Antibody substitutions against a FeoA-like domain

The target is the ferrous iron transporter FeoA-like domain-containing protein of a Planctomycetota bacterium: MSPSEPSLATLALNHRGIVREVVGNGAAADRLRELGLTRGTSVELLRQAPFGGPMIFSLRGYQLCLRPTEAAKVLVGLSTSPQ

The starting antibody Fv, with its heavy chain (HC) and light chain (LC) each numbered sequentially, is: VH: EVQLVQSGAEVKKPGASVKVSCKASGYTIKDDYHYWVRQAPGQGLEWIGEIFPLVDSMNFNEKFKSRATLTVDTSTSTAYLELSSLRSEDTAVYYCARADPEDYWGQGTLVTVSS VL: DIQMTQSPSSLSASVGDRVTITCKASQNIEGLAAWFQQKPGKAPKGLIYSTSNRLSGVPSRFSGSGSGTDFTLTISSLQPEDFATYYCQQSLDDPWTFGQGTKVEIK

In silico complex, binder last:
């Protein structure tokens, strides 16, 4: 069995991931793609609350707020430590 | 210098409502989200819900959704939790909280529901 | 709802001991486990989020690990101020839920 693929939900604070795909074909997945979460986009996690609050990401010069369940739909290739 | 100061303890009868305030200082309340957690005496923690005013986002534990209201008054920098149709099982300390990057909690508000 | 089951419910330890607390989720939570400390009469304090990321100001003796459904909080050398109740929490899905807590007491 292959290990679970990394997603935006597993990204560490101040780390970057490169979007590979958004899983699913429903309206929620389409919304994520429309927000700019497309293959090759670099995304950095700026903020995450330990109590289950929304995650705030930086991408394409914008900040984007996602719930963890939304972030989990966005698969990434992980980048190195933040600079 | 971030502070969250909550309103004082309350005693309520079953069926009543309570509104707990959480006054924030040291940051712009609109720019962050706040969440509420409660703890019944001698028990563990229970998430109630959250509010993020900047993006008009609210989310609730389904258990409370029909009875809970979260609001923020940006002019007074105060967040509110209102819980209606109180029952004895709602007796708890209610906490407001914010984390970024340090953890900030209000001191808690004891709400006692008894007949 | 995703259930978080902690073990043990309590433990007795001495200053300097290595303490390990485990938490099992009822389903894969994608590494979105957090840990909190609470002392009597005080508000909870967040320690660890996303399995292993320490919050600012949390001493390095606190570490978190795990994956899938199994998560662990470790205190490498227990200090007097660490006697408290510890809670795990998942933040993958609504409602965000906590374990029942683990009370760490002086032996």
């Amino acid at each position: 069995m292959s290990p679970s693929e990394p997603s935006l939900a597993t990204l560490a604070l101040n780390h970057r991931g490169i979007v590979r795909e958004v899983v699913g074909n429903g309206a929620a997945a389409d919304r994520l793609r429309e927000l700019g979460l497309t293959r090759g986009t670099s995304v950095e996690l700026l903020r995450q609350a330990p109590f289950g609050g929304p995650m705030i990401f930086s991408l394409r010069g914008y900040q984007l707020c996602l719930r963890p369940t939304e972030a989990a739909k966005v698969l990434v290739g992980l980048s190195t430590s933040p600079q | 210098e971030v502070q969250l100061v909550q309103s004082g303890a309350e005693v309520k009868k079953p069926g009543a409502s309570v509104k707990v305030s959480c006054k924030a200082s040291g940051y712009t309340i609109k720019d962050d989200y706040h969440y509420w957690v409660r703890q019944a005496p001698g028990q563990g923690l229970e998430w109630i819900g959250e509010i993020f005013p900047l993006v008009d986002s609210m989310n609730f534990n389904e258990k409370f959704k029909s009875r809970a209201t979260l609001t923020v008054d940006t002019s007074t920098s105060t967040a509110y939790l209102e819980l209606s149709s109180l029952r004895s099982e709602d007796t708890a300390v209610y906490y407001c909280a914010r984390a970024d990057p340090e953890d900030y909690w209000g001191q808690g508000t004891l709400v006692t529901v008894s007949s | 709802d995703i259930q978080m089951t902690q073990s043990p419910s309590s433990l007795s330890a001495s200053v300097g001991d290595r303490v390990t607390i485990t938490c099992k989720a009822s389903q894969n939570i994608e590494g979105l486990a957090a840990w909190f400390q609470q002392k009597p009469g005080k508000a909870p304090k967040g320690l660890i989020y996303s399995t292993s990321n320490r919050l600012s100001g949390v001493p390095s003796r606190f570490s978190g690990s795990g994956s899938g459904t199994d998560f662990t909080l470790t205190i490498s050398s227990l200090q007097p101020e660490d006697f408290a109740t510890y809670y795990c929490q998942q933040s993958l899905d609504d409602p965000w839920t906590f374990g029942q807590g683990t009370k760490v007491e002086i032996k």

All structures and binding effects here are computed estimates that experiments would need to confirm.

How is binding affected by HC D100N with LC D94H? It isn't, really, according to the prediction. HC D100 in CDR-H3 forms a salt bridge with target R47, and LC D94 in CDR-L3 forms one with target R67. Their replacements only graze those arginines, and the bridge from HC D32 to target R47 also disappears. The contacts do not explain why this costs so little. The starting design remains the parent sequence.

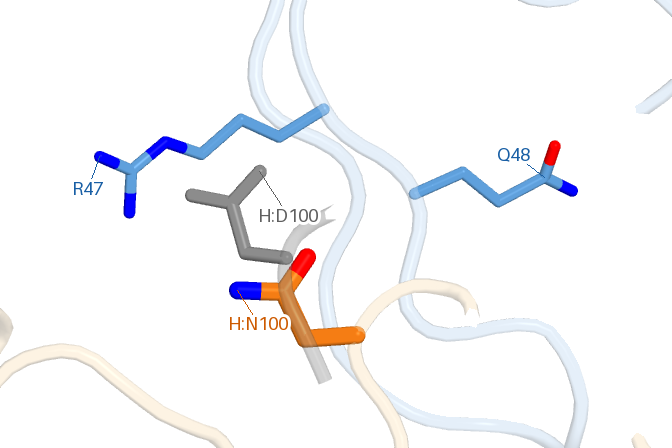
HC D100N near target R47 and Q48, with the old side chain gray, the new one orange and target residues blue. The close-ups each come from a single predicted structure, whose polar contacts are dashed; some don't hold up in repeat predictions, and the text doesn't count them.

What is the predicted effect of HC V55F with LC L92Y? Positive. In CDR-H2, HC V55 has no lasting contact, whereas phenylalanine reaches target I56 and C65, a nonpolar strand surface suited to an aromatic ring. In CDR-L3, LC Y92 only brushes target T69 and A72, where leucine rested against T69. The HC change is the likelier contributor, though neither is tested alone. This candidate becomes the parent sequence.

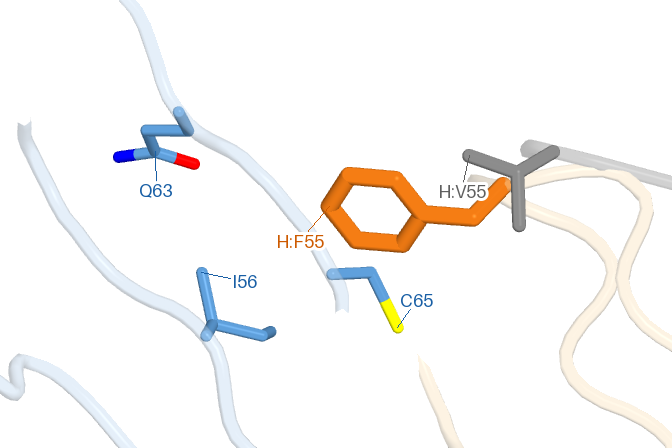
HC V55F with target I56, Q63 and C65.

Is the LC L32F, LC L55A variant predicted to bind worse than the parent sequence? No, it is better. LC F32 in CDR-L1 extends leucine's contact with target P68 to T69, plausibly because a flat ring covers more of the helix. LC A55 in CDR-L2 gives up target P50 but still meets F51. Hydrogen bonds from LC Q89 and LC S91 to the target backbone are lost, yet both substitutions carry forward.

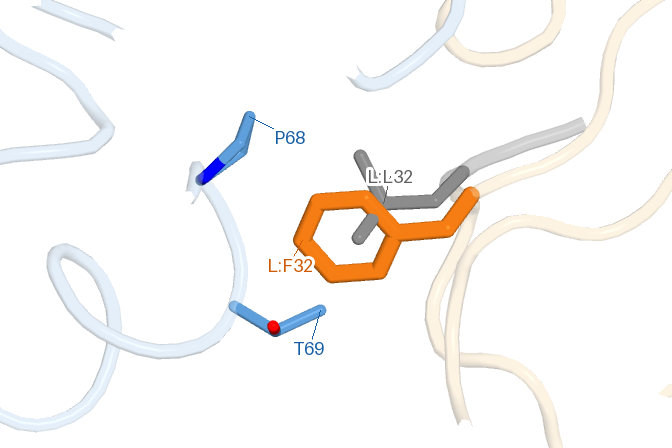
LC L32F with target P68 and T69, the old binder overlaid on the new pose.

How does HC A99N affect predicted binding? Positively. The CDR-H3 alanine makes only slight contact with target A49 and P50, while asparagine hydrogen-bonds to the backbone of target P50 and G52. LC Q89 also regains its bond to the target F51 backbone, although HC D32 loses its salt bridge. This lone substitution suggests that the target loop's exposed backbone rewards a polar partner. It joins the parent sequence.

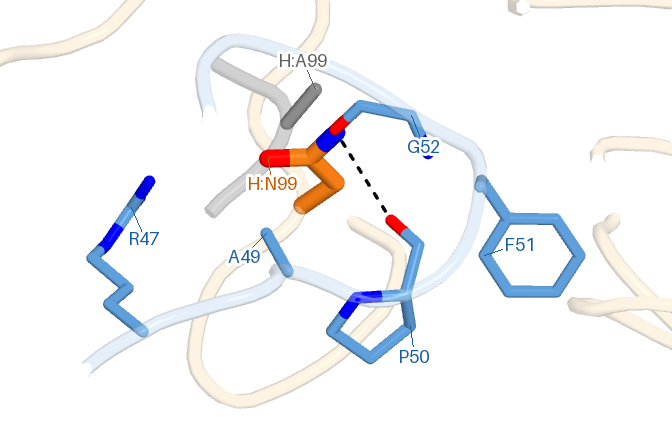
HC A99N with target R47 and the loop from A49 to G52.

What is the expected effect of HC N59D with LC Y92D? Negative, and strongly so. HC D59 in CDR-H2 turns a simple contact with target R67 into a salt bridge. However, LC Y92 by now lies across target P68, T69 and A72, and aspartate only skims T69. Hydrogen bonds from HC N99 to target G52 and LC Q89 to target F51 also vanish. The new charge pair apparently cannot compensate, and the parent sequence stays.

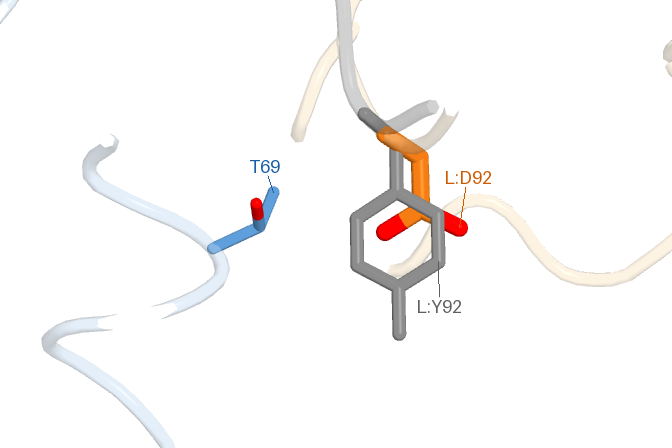
LC Y92D with target T69, the old binder overlaid on the new pose.

Is the HC D100V, LC S91G variant a weaker predicted binder than the parent sequence? Yes, much weaker. HC V100 touches target R47 and A49 but cannot form a salt bridge, though HC D32 resumes that role. LC G91 in CDR-L3, like serine, makes only faint contacts around target G52. Glycine may loosen the CDR, but the contacts do not settle the cause. Neither substitution is kept.

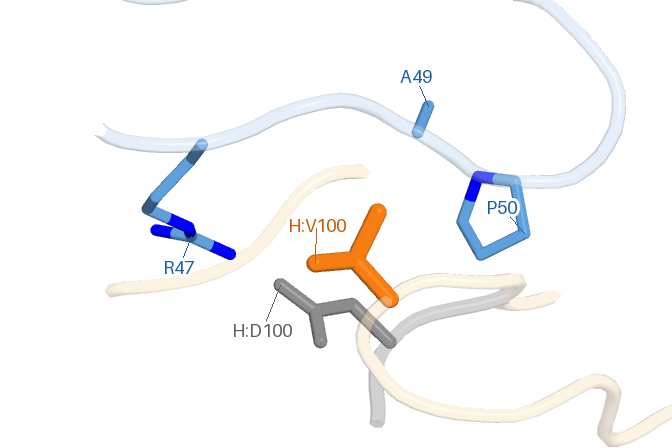
HC D100V with target R47, A49 and P50.

How is modelled binding affected by HC N59K with LC Y49V? Very negatively. HC K59 puts a positive charge beside target R67, where repulsion is likely. The framework residue LC Y49 lies against target P50 and F51, and the smaller valine reaches only F51. The bonds from HC N99 to target G52 and LC Q89 to target F51 are lost too. Either substitution could be responsible, and both are dropped.

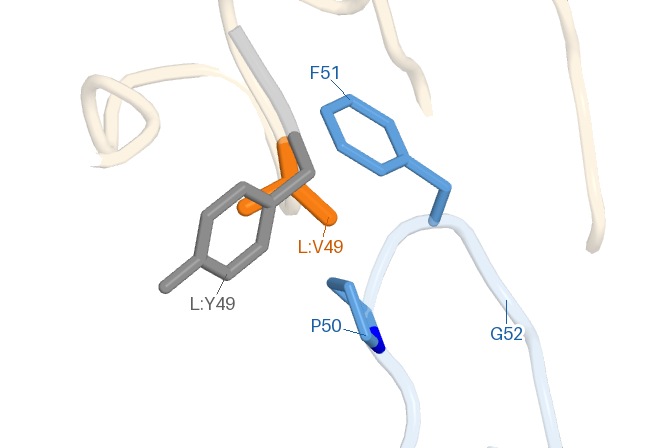
LC Y49V with target P50, F51 and G52, the old binder overlaid on the new pose.

What do LC Y92A and LC D94A together do to predicted binding? Harm, and a great deal of it. LC A92 retains a backbone hydrogen bond to target T69 but loses the ring's coverage of P68, T69 and A72. LC A94 forfeits the salt bridge to target R67. Since the earlier candidate with LC D94H held level without that bridge, the missing ring may matter more. The parent sequence is unchanged.

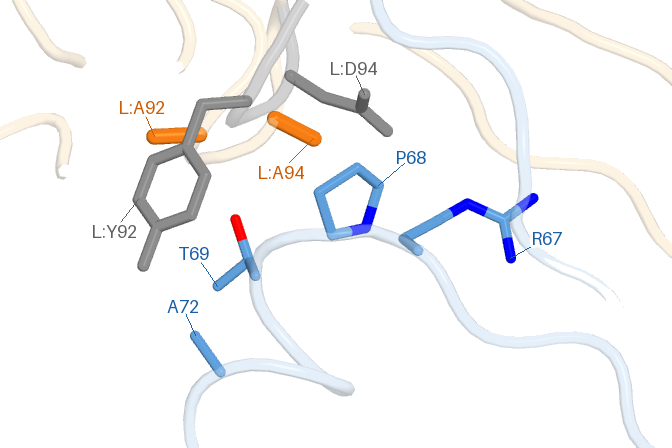
LC Y92A and LC D94A with target R67, P68, T69 and A72.

Is the HC D100P, LC F32S variant expected to bind worse than the parent sequence? Yes, far worse. Proline gives up the salt bridge to target R47, which passes to HC D32, and may distort CDR-H3. LC F32 sits against target M55 and P68, whereas serine makes no lasting contact, probably leaving that nonpolar patch uncovered. The candidate is set aside.

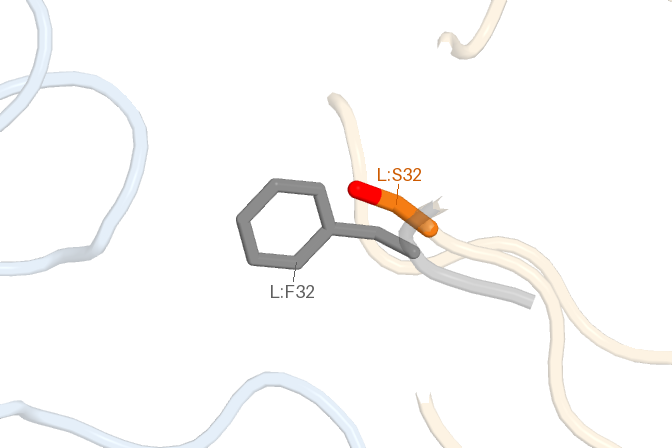
LC F32S, with the old binder overlaid on the new pose and no target residue close enough to draw.

How is predicted binding affected by HC D32Y, HC Y33V, HC D100E and LC E30L together? Positively. The longer HC E100 keeps the salt bridge to target R47 and the contact with A49 while also reaching P50. In CDR-H1, HC Y32 grazes target R47, and HC V33 keeps target P54 but loses G53. LC L30 in CDR-L1 trades a hydrogen bond to target S4 for light contact with P3, A9 and A72. Glutamate's reach may help, but no substitution can be singled out. All four enter the parent sequence.

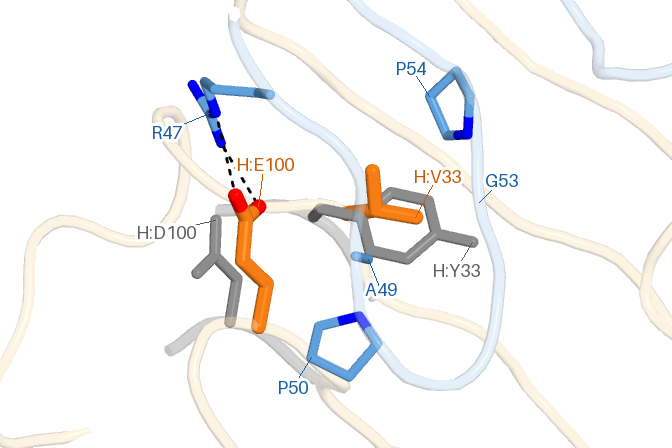
HC D100E and HC Y33V with target R47, A49, P50, G53 and P54.

What is the computed effect of LC Y49I with LC S91I? Negative, by a wide margin. LC I49 still meets target P50 and F51, and LC I91 presses against target F51 and G52 more than serine does. Yet LC Q89 loses its hydrogen bond to target F51. A branched side chain at LC 91 may crowd the loop, or isoleucine may be a poor stand-in for the LC Y49 ring. Neither is retained.

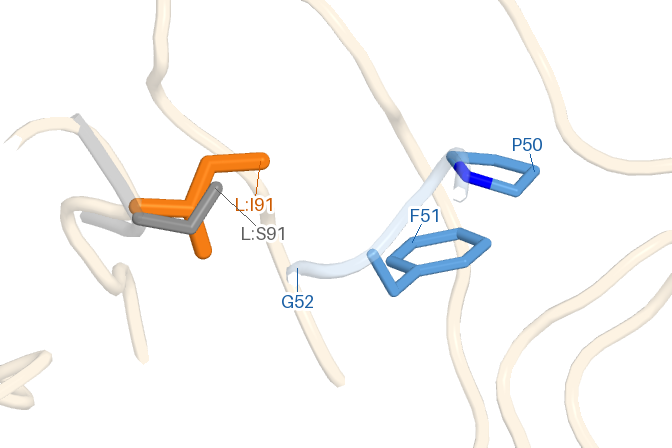
LC S91I with target P50, F51 and G52.

Does the HC L54H, LC Y92R variant bind worse than the parent sequence in the model? Yes, it is worse. HC H54 in CDR-H2 loses leucine's marginal contact with target R47. LC R92 makes a backbone hydrogen bond to target T69 but does not reproduce tyrosine's fit over P68, T69 and A72, which seems the larger loss. The parent sequence stands.

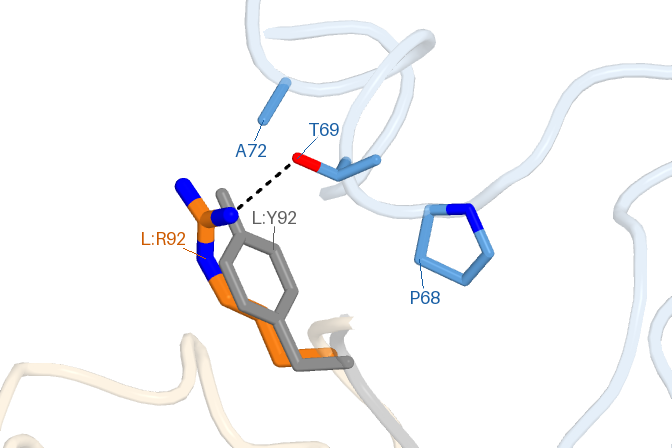
LC Y92R with target P68, T69 and A72.

How does LC S91D affect expected binding? Very negatively. Aspartate makes closer contact with target F51 and G52 and hydrogen-bonds to the G52 backbone, but HC N99 loses its own bond there, and HC D103 loses contact with target F51. Burying a charge beside this uncharged loop is probably costly. With glycine and isoleucine also appearing in much weaker candidates, serine seems the best fit tried at LC 91, and it stays.

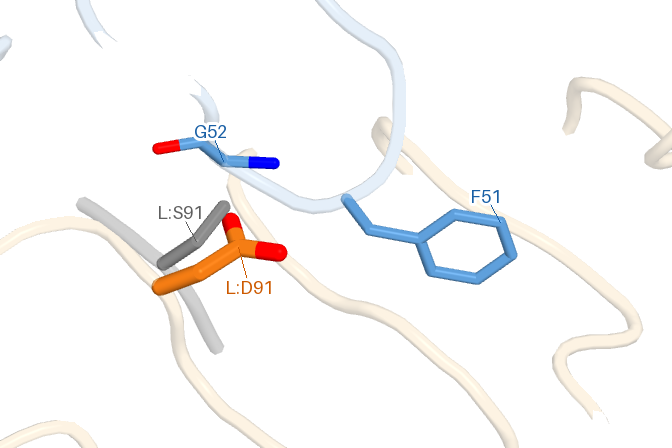
LC S91D with target F51 and G52.

What is the predicted effect of LC Y92R with LC D94E? Negative, and markedly so. Arginine again loses tyrosine's coverage of the target helix. LC E94 preserves the salt bridge to target R67, but the one from HC E50 in CDR-H2 disappears. The drop exceeds that of the previous LC Y92R candidate, hinting that the longer acid disturbs the arrangement around target R67. Both substitutions are discarded.

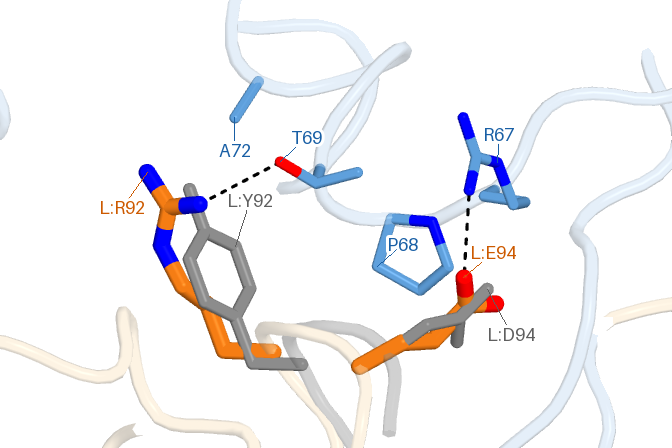
LC Y92R and LC D94E with target R67, P68, T69 and A72.

Is the HC D103L, LC G31K variant predicted to bind worse than the parent sequence? No, it is better. HC 103 in CDR-H3 touches target F51 before and after, but leucine gives the ring a nonpolar neighbor in place of a charge. LC 31 in CDR-L1 has no lasting contact as either glycine or lysine. Leucine is thus the more plausible cause, though it is not isolated. This becomes the parent sequence.

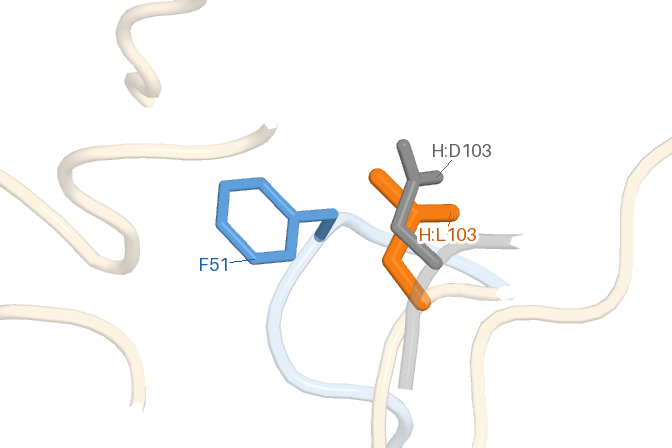
HC D103L with target F51.

How is computed binding affected by LC Y49L with LC W96D? Negatively. LC L49 keeps the contacts with target P50 and F51. In CDR-L3, LC D96 gains a salt bridge to target R67 but abandons tryptophan's contact with target G52 and G53. Glycines leave the backbone open to a broad ring, and the charge pair may not replace that fit. The parent sequence is retained.

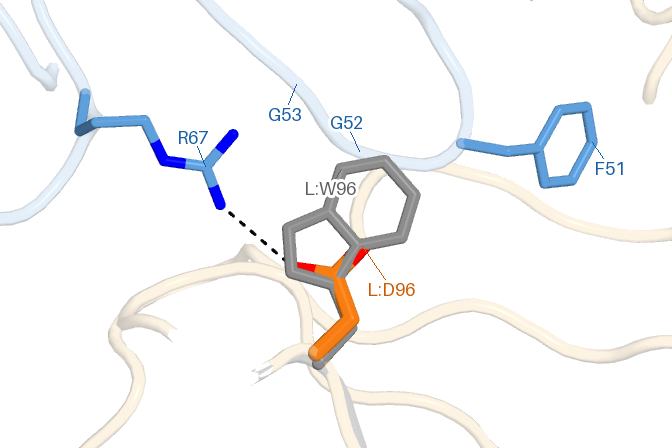
LC W96D with target F51, G52, G53 and R67.

What is the modelled effect of HC L103R with LC Q89E? Negative, and severely so. HC R103 loses contact with target F51. LC E89 in CDR-L3 lacks glutamine's amide hydrogen donor and no longer bonds to the target F51 backbone. HC E50 also loses its salt bridge to target R67. Charges appear unwelcome around the target's phenylalanine, and the candidate is dropped.

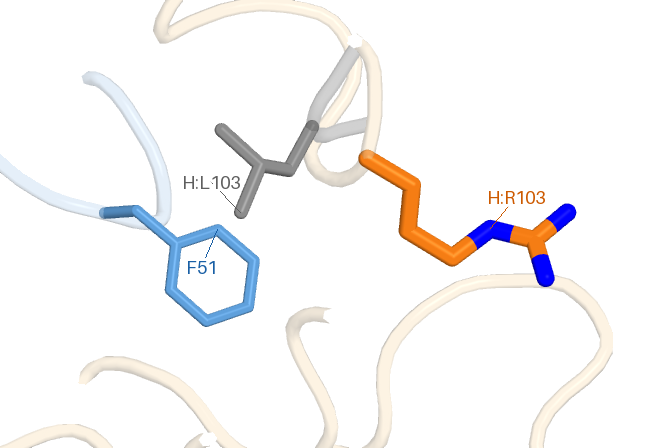
HC L103R with target F51.

Is the variant with HC E50Y, HC L103F, LC Y92W and LC D93N a weaker predicted binder than the parent sequence? Yes, far weaker. HC Y50 exchanges the salt bridge to target R67 for contact with P54, while HC F103 still meets target F51. LC W92 covers what tyrosine did and adds target A9, and LC N93 in CDR-L3 keeps target T69. LC Q89 loses its hydrogen bond. The missing bridge or crowding by larger rings could be responsible, and none of the substitutions is kept.

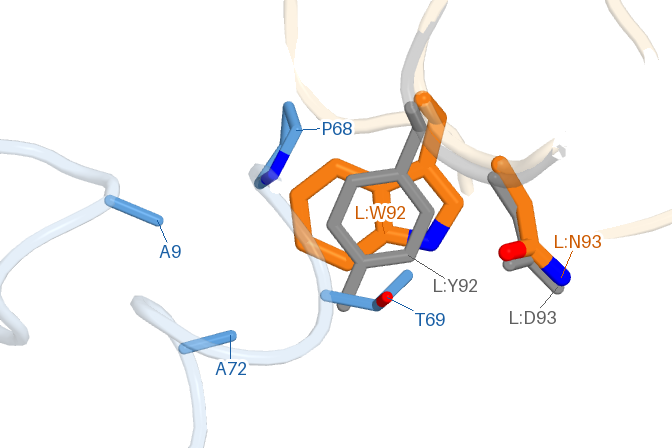
LC Y92W and LC D93N with target A9, P68, T69 and A72.

The best design overall is the candidate that introduced HC D103L and LC G31K. It has a confidently modelled interface and is predicted to bind far better than the start. It also carries HC D32Y, Y33V, V55F, A99N and D100E, and LC E30L, L32F, L55A and L92Y.

Its sequence is: VH: EVQLVQSGAEVKKPGASVKVSCKASGYTIKDYVHYWVRQAPGQGLEWIGEIFPLFDSMNFNEKFKSRATLTVDTSTSTAYLELSSLRSEDTAVYYCARNEPELYWGQGTLVTVSS VL: DIQMTQSPSSLSASVGDRVTITCKASQNILKFAAWFQQKPGKAPKGLIYSTSNRASGVPSRFSGSGSGTDFTLTISSLQPEDFATYYCQQSYDDPWTFGQGTKVEIK

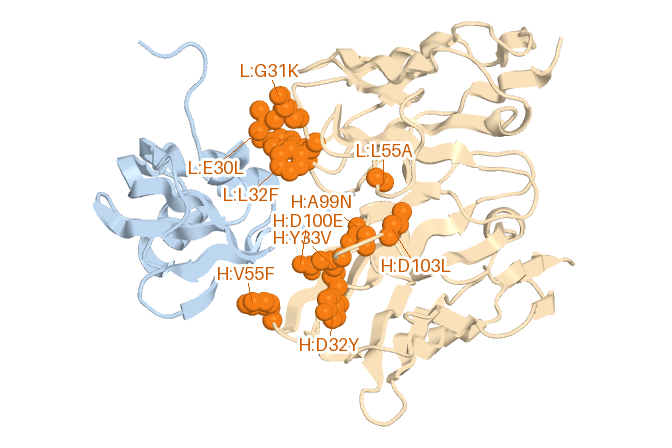
The final complex, with the target pale blue, the binder pale orange and side chains that differ from the start as orange spheres.

The predictions favor a binder that encloses the target loop from P50 to P54. Its F51 suits nonpolar neighbors such as HC L103, LC F36 and LC Y49, its backbone suits neutral amides at HC N99 and LC Q89, and its glycines suit the ring of LC W96. On either side, the models favor aromatics: HC F52 and F55 over target I56 and C65, and LC F32 and Y92 around target P68. Acids are favored facing the arginines, with HC E100 at target R47 and HC E50 and LC D94 at target R67, though extra salt bridges do not rescue candidates that lose ring contacts.

The predictions argue against charges around target F51 and G52, a positive residue beside target R67, and replacing LC S91 or the interface rings of the LC. Only the benefit of HC A99N and the cost of LC S91D rest on single substitutions; the other preferences are inferred from combinations and modelled contacts.